The target is a lipocalin-like domain-containing protein from Flavobacteriales: MFKVFCLASFLAVSSLINAQKITKENVTGFWKLKEAGFYEGKEKVIKEFDNCRLMRNYAIREDGFAVYNYTEGSVGNCSPSEPRLSFWRIVENRIQFYVDDQNILEEVVVIMNKDNTITFSSYIPERKKVDGDAFAEKIANTVHYDILEKQ

The starting design is a 90-residue minibinder: GKTLKERIEEIIDYLIEFIKESKNEEDKKRYKKALRSLIKFLKEARGIRASVKLNGALDSVLVALIGVKNKEKRDEVYDKIMDIKFNFVR

Folding the sequences together gives this model.
Amino acid sequence: MFKVFCLASFLAVSSLINAQKITKENVTGFWKLKEAGFYEGKEKVIKEFDNCRLMRNYAIREDGFAVYNYTEGSVGNCSPSEPRLSFWRIVENRIQFYVDDQNILEEVVVIMNKDNTITFSSYIPERKKVDGDAFAEKIANTVHYDILEKQ
Amino acid sequence: GKTLKERIEEIIDYLIEFIKESKNEEDKKRYKKALRSLIKFLKEARGIRASVKLNGALDSVLVALIGVKNKEKRDEVYDKIMDIKFNFVR
């Protein structure tokens, strides 16, 4: 029998790191994928990238639109996919990519890094964890991240 | 390489096996919920909302894996899920 708890947000740590507030000015830009992976608790697991994956990017525009351009496949068989178009807005330390108030396509916790990069981490407020089970703790604490470099 | 549909169908095959072999009704309920979410994604998800629905369905499978007794198969499915998230969600 599992006991699954809501994932306690690491937003408190992110809020301290984000003392440089997130504003429309500092998140607007063309952001190309530099690194991606998973946090498993405190451990950072970097996934090996190929040049196909490194073509992915966000265009976060001052006019309130965002375009996520992604690629499918791998080197040698890499195809651009249809871009994902949305609106975007800042909510606390998060960006919501949405179609309308009822349809949020993606929500990420944002960290503005000192090296002209931005970190997007998955925001999963309803993920639960189970004390005393190592696998359950691993999946409850697994957070996908992208680090993107401003172009 | 494998298409997204083929990768999801592999996970579905594991879920069907877990349902058939499980003696725990609460675990079976979670496997069936995850299975329905993946099937719904394959049938319906198109356009700008597909990645959100895929990620949600994959998270449902991750939660269901907590109850899987065969740790080797559990870990195989975990790895397949993370590869999909990495390649097709973001």

The site spans the target's strands, nearby loops and a helix bearing F135, A136 and I139. The binder meets it mainly with its third and fourth helices and its last residue. All structures and binding outcomes here are computer predictions, not measurements.

Q: Binder L65, in helix 3, rests on target F135, while terminal R90 forms salt bridges with target E106 and D146. Would L65I/R90T likely compromise the binder's hold?

A: Yes, probably, and no reliable bound structure emerges. Threonine lacks arginine's charge and reach, a plausible cause, though L65I may contribute.

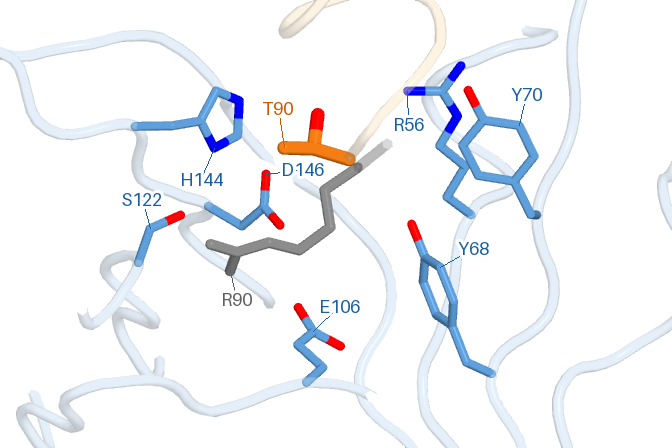
R90T near target E106, S122, H144 and D146, with the old side chain gray, the new one orange and target residues blue. In every panel, a dashed line is a polar contact in that particular model; a bond that most other predictions lack is treated as absent in the text.

Q: Binder D27, in helix 2, has no stable target contact, and D75, in helix 4, grazes target F135. Does D27H/D75V leave binding intact?

A: No, predicted binding suffers and the binder's placement becomes uncertain. Such sparse contacts do not explain why.

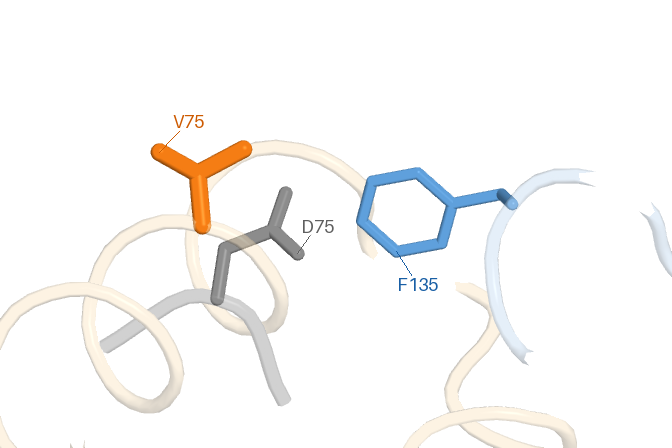
D75V beside target F135.

Q: Binder I66, in helix 3, sits against target A136. Would I66S bind better or worse than the best design so far?

A: Worse, by prediction, with no dependable bound model. Small, polar serine probably covers this hydrophobic patch poorly.

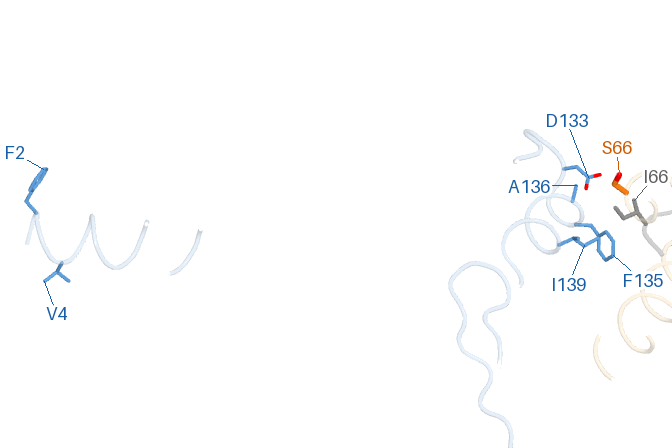
I66S with target D133, F135, A136 and I139.

Q: Binder D59, in helix 3, makes no lasting target contact, while R90 pairs with the target's two acids. Would D59A/R90N likely weaken the hold?

A: Yes, it likely would, and the complex cannot be modelled confidently. Neutral asparagine cannot form those salt bridges, although the effect of D59A is not separable.

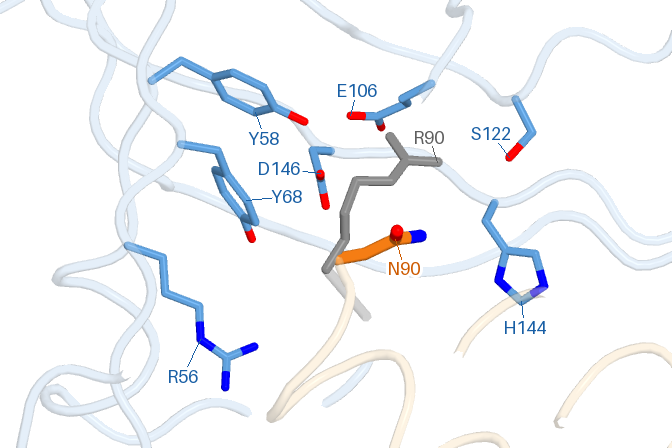
R90N with target E106, S122, H144 and D146.

Q: Binder D83, in helix 4, just brushes target K47. Does binding survive D83L?

A: It is predicted to be impaired, and no clear binding position is found. An acid near lysine may supply an attraction that leucine cannot.

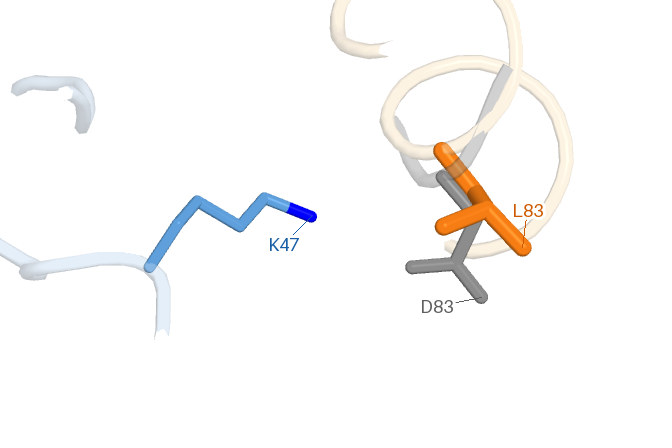
D83L beside target K47.

Q: The binder's loop residue I48 leans on target L105, and R74, in helix 4, on target F135. Would I48D/R74K bind better or worse?

A: The prediction is worse, with the docking left unresolved. A charge beside leucine may be costly, or lysine may cover the aromatic ring less well than arginine.

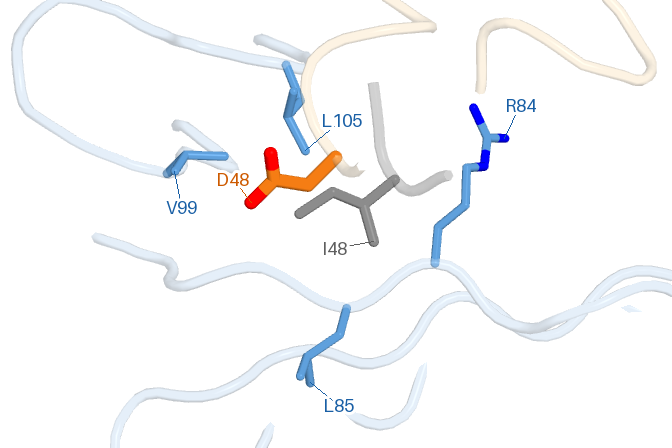
I48D with target R84, L85, V99 and L105.

Q: Binder R30, in helix 2, has no regular target partner, and L65 touches target F135. Would R30Q/L65A likely loosen the hold?

A: Unlikely; it probably stays about the same. A65 still reaches F135, though binder F86 loses a backbone hydrogen bond to target R56. Leucine's bulk seems dispensable here, and the starting design remains the reference.

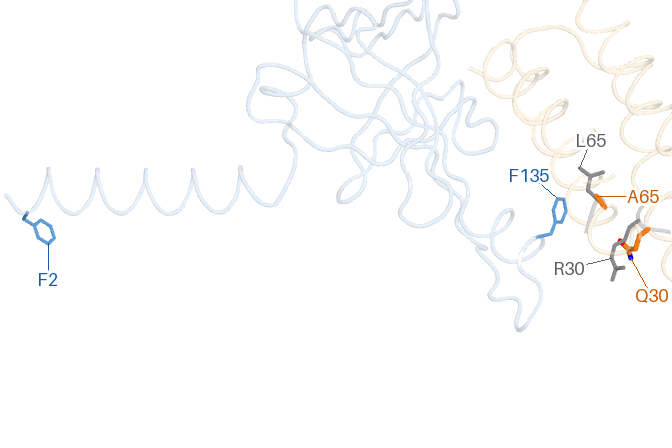
R30Q/L65A, with target F2 and F135.

Q: Binder F86, in helix 4, nestles among target A36, G37, F38, K47, F49, R53 and H144. Does F86D preserve binding?

A: No, modelled binding declines and no convincing complex forms. Aspartate likely leaves this partly aromatic pocket underfilled and puts a charge in it.

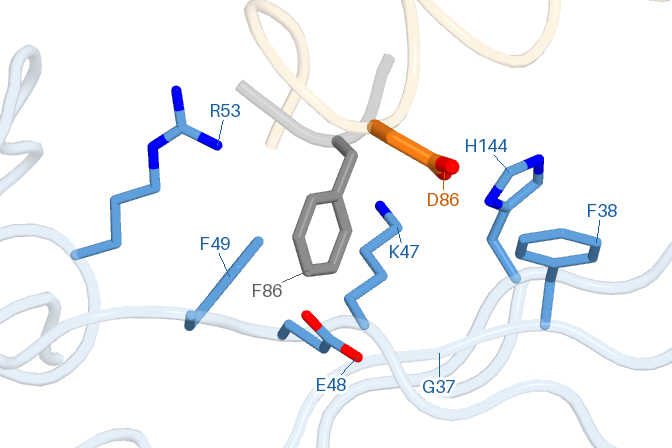
F86D with target F38, K47, F49, R53 and H144.

Q: Binder R30 lacks a consistent target contact, and I48 lies against target L105. Would R30M/I48A bind better or worse?

A: Neither; predicted binding is about the same, so it is not kept. A48 touches target R84 and forms a backbone hydrogen bond with target E82, while binder R49 loses its bond to target N103. The new contacts may offset the losses.

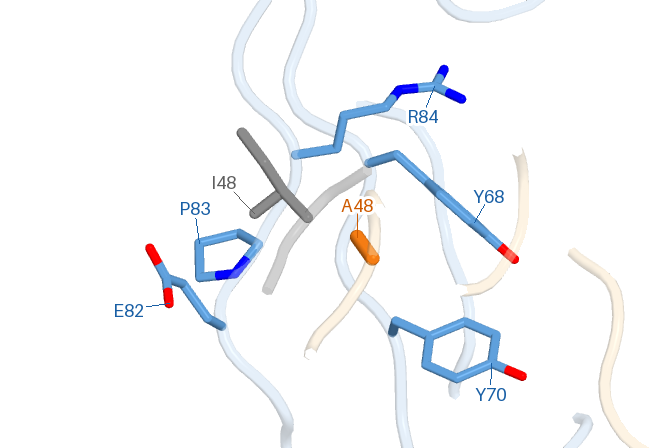
I48A with target E82, P83 and R84, the old binder overlaid on the new pose.

Q: Binder R49, in helix 3, hydrogen-bonds to target N103. Would R49M likely compromise the hold?

A: Unlikely; it is predicted to tighten greatly. M49 settles against target L105, suggesting that a flexible hydrophobic side chain suits this spot better than a charged one. This mutant becomes the best design so far.

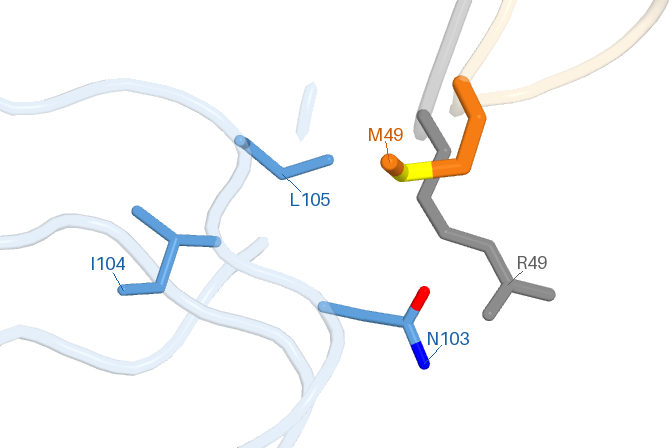
R49M with target N103, I104 and L105.

Q: Binder V63, in helix 3, skims target I139, as D75 does target F135. Does adding V63F/D75A leave binding intact?

A: No, it is predicted to weaken. F63 only grazes target K128, and A75 makes no firm contact. Despite new contacts with target H144 and R53, binder I66 loses target F135 and I139, and binder Y78 loses its bond to target T142. The larger ring may disturb the fit against the target's helix, but either substitution could be responsible.

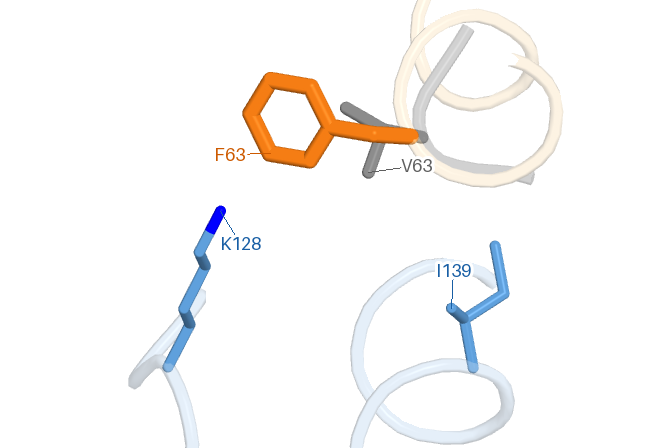
V63F with target K128 and I139.

Q: The binder's loop residue T3 has no persistent target contact, and N87, in helix 4, has a backbone hydrogen bond to target R56. Would T3S/N87D bind better or worse than the R49M design?

A: About the same, by prediction, and neither substitution is kept. D87 adds a salt bridge to target R53, but binder F86 loses its backbone bond to that arginine, perhaps cancelling the gain.

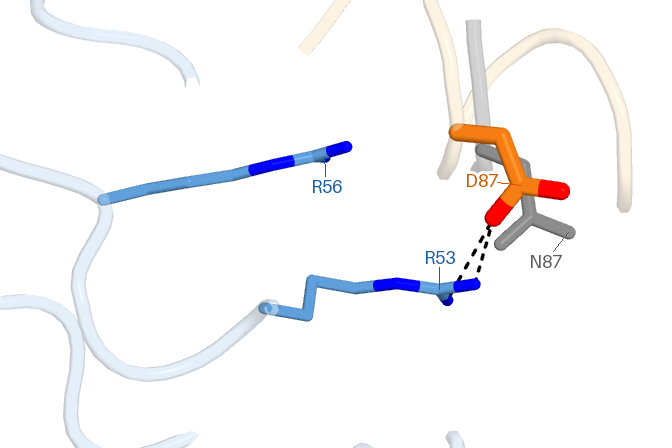
N87D with target R53 and R56.

Q: Binder S51, in helix 3, lightly contacts target R84, while F88, in helix 4, holds no target partner. Would S51H/F88Y likely hurt the hold?

A: Unlikely; the hold probably tightens. H51 lies against target R84 and L105 and hydrogen-bonds to the L105 backbone. Y88 meets target E72 and G73, with a backbone bond to target Y70, and binder N87 trades target R56 for G73 and S74. Both polar rings plausibly extend the interface, and both are carried forward.

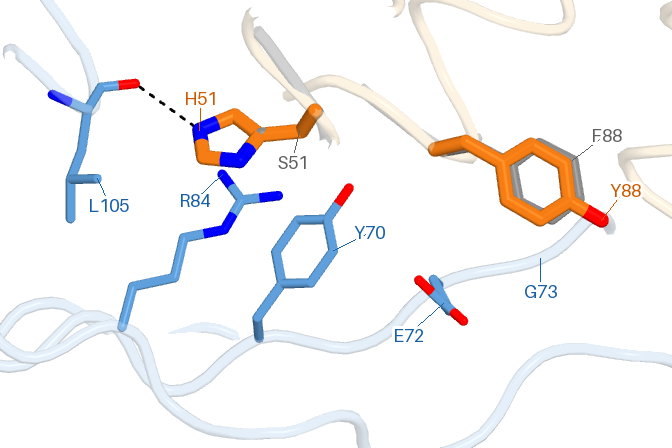
S51H/F88Y with target Y70, E72, G73, R84 and L105.

Q: In the binder's helix 4, K85 brushes target F38, and N87 now rests on target G73 and S74. Does K85Q/N87D leave binding intact?

A: Yes, and predicted binding improves. Q85 lies against target H144 and hydrogen-bonds to it. D87 keeps the loop contacts and regains the backbone bond to target R56, though binder F86 loses target F38. N87D brought no clear gain earlier, which hints at Q85, but the background has changed too. Both join the best design so far.

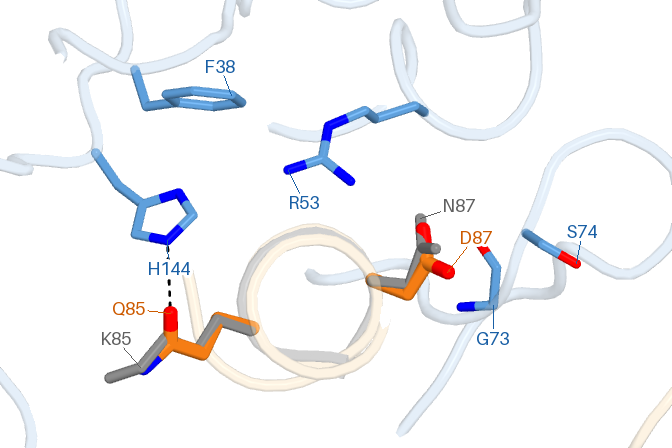
K85Q/N87D with target F38, R53, G73, S74 and H144.

Q: Binder Y78, in helix 4, hydrogen-bonds to target E40 and T142 and covers target F135, K138 and I139. Binder R90 still bridges target E106 and D146. Would Y78T/R90H bind better or worse?

A: Far worse, the prediction says. T78 scarcely reaches F135 and I139. H90 keeps target H144 and backbone bonds to target R56 and Y68, but loses both salt bridges. Each shorter side chain probably gives up an anchor, though their shares are unknown.

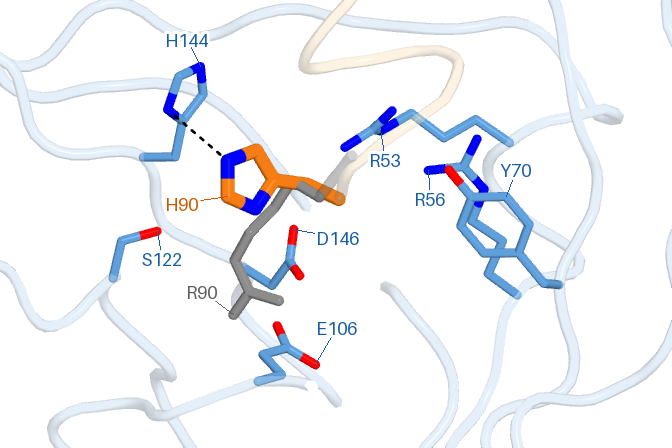
R90H with target R56, E106, H144 and D146.

The overall best design, R49M/S51H/K85Q/N87D/F88Y, has a confidently modelled interface and is predicted to bind far better than the start: GKTLKERIEEIIDYLIEFIKESKNEEDKKRYKKALRSLIKFLKEARGIMAHVKLNGALDSVLVALIGVKNKEKRDEVYDKIMDIQFDYVR

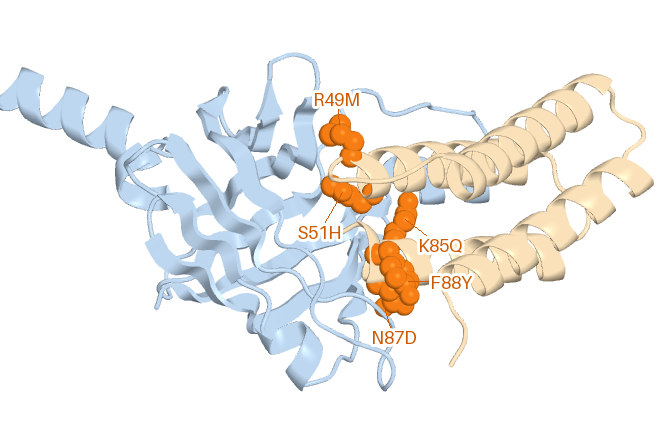
The final complex, with the target pale blue, the binder pale orange and the substituted side chains as orange spheres.

For this target, the predictions favor hydrophobic binder residues at 49, against target L105, and at 66, against the target's helix. They favor an aromatic ring at 86 near target F49, and an acid at 83, which pairs with target K47 in the final model. On evidence from paired substitutions, they also favor tyrosine at 78, arginine at 90 for target E106 and D146, polar rings at 51 and 88, and glutamine at 85 alongside aspartate at 87.

Binder positions 48 and 65 appear to tolerate alanine. The predictions argue against serine at 66, leucine at 83 and aspartate at 86. Less certainly, they discourage aspartate at 48, shortening Y78 or R90, and replacing D75.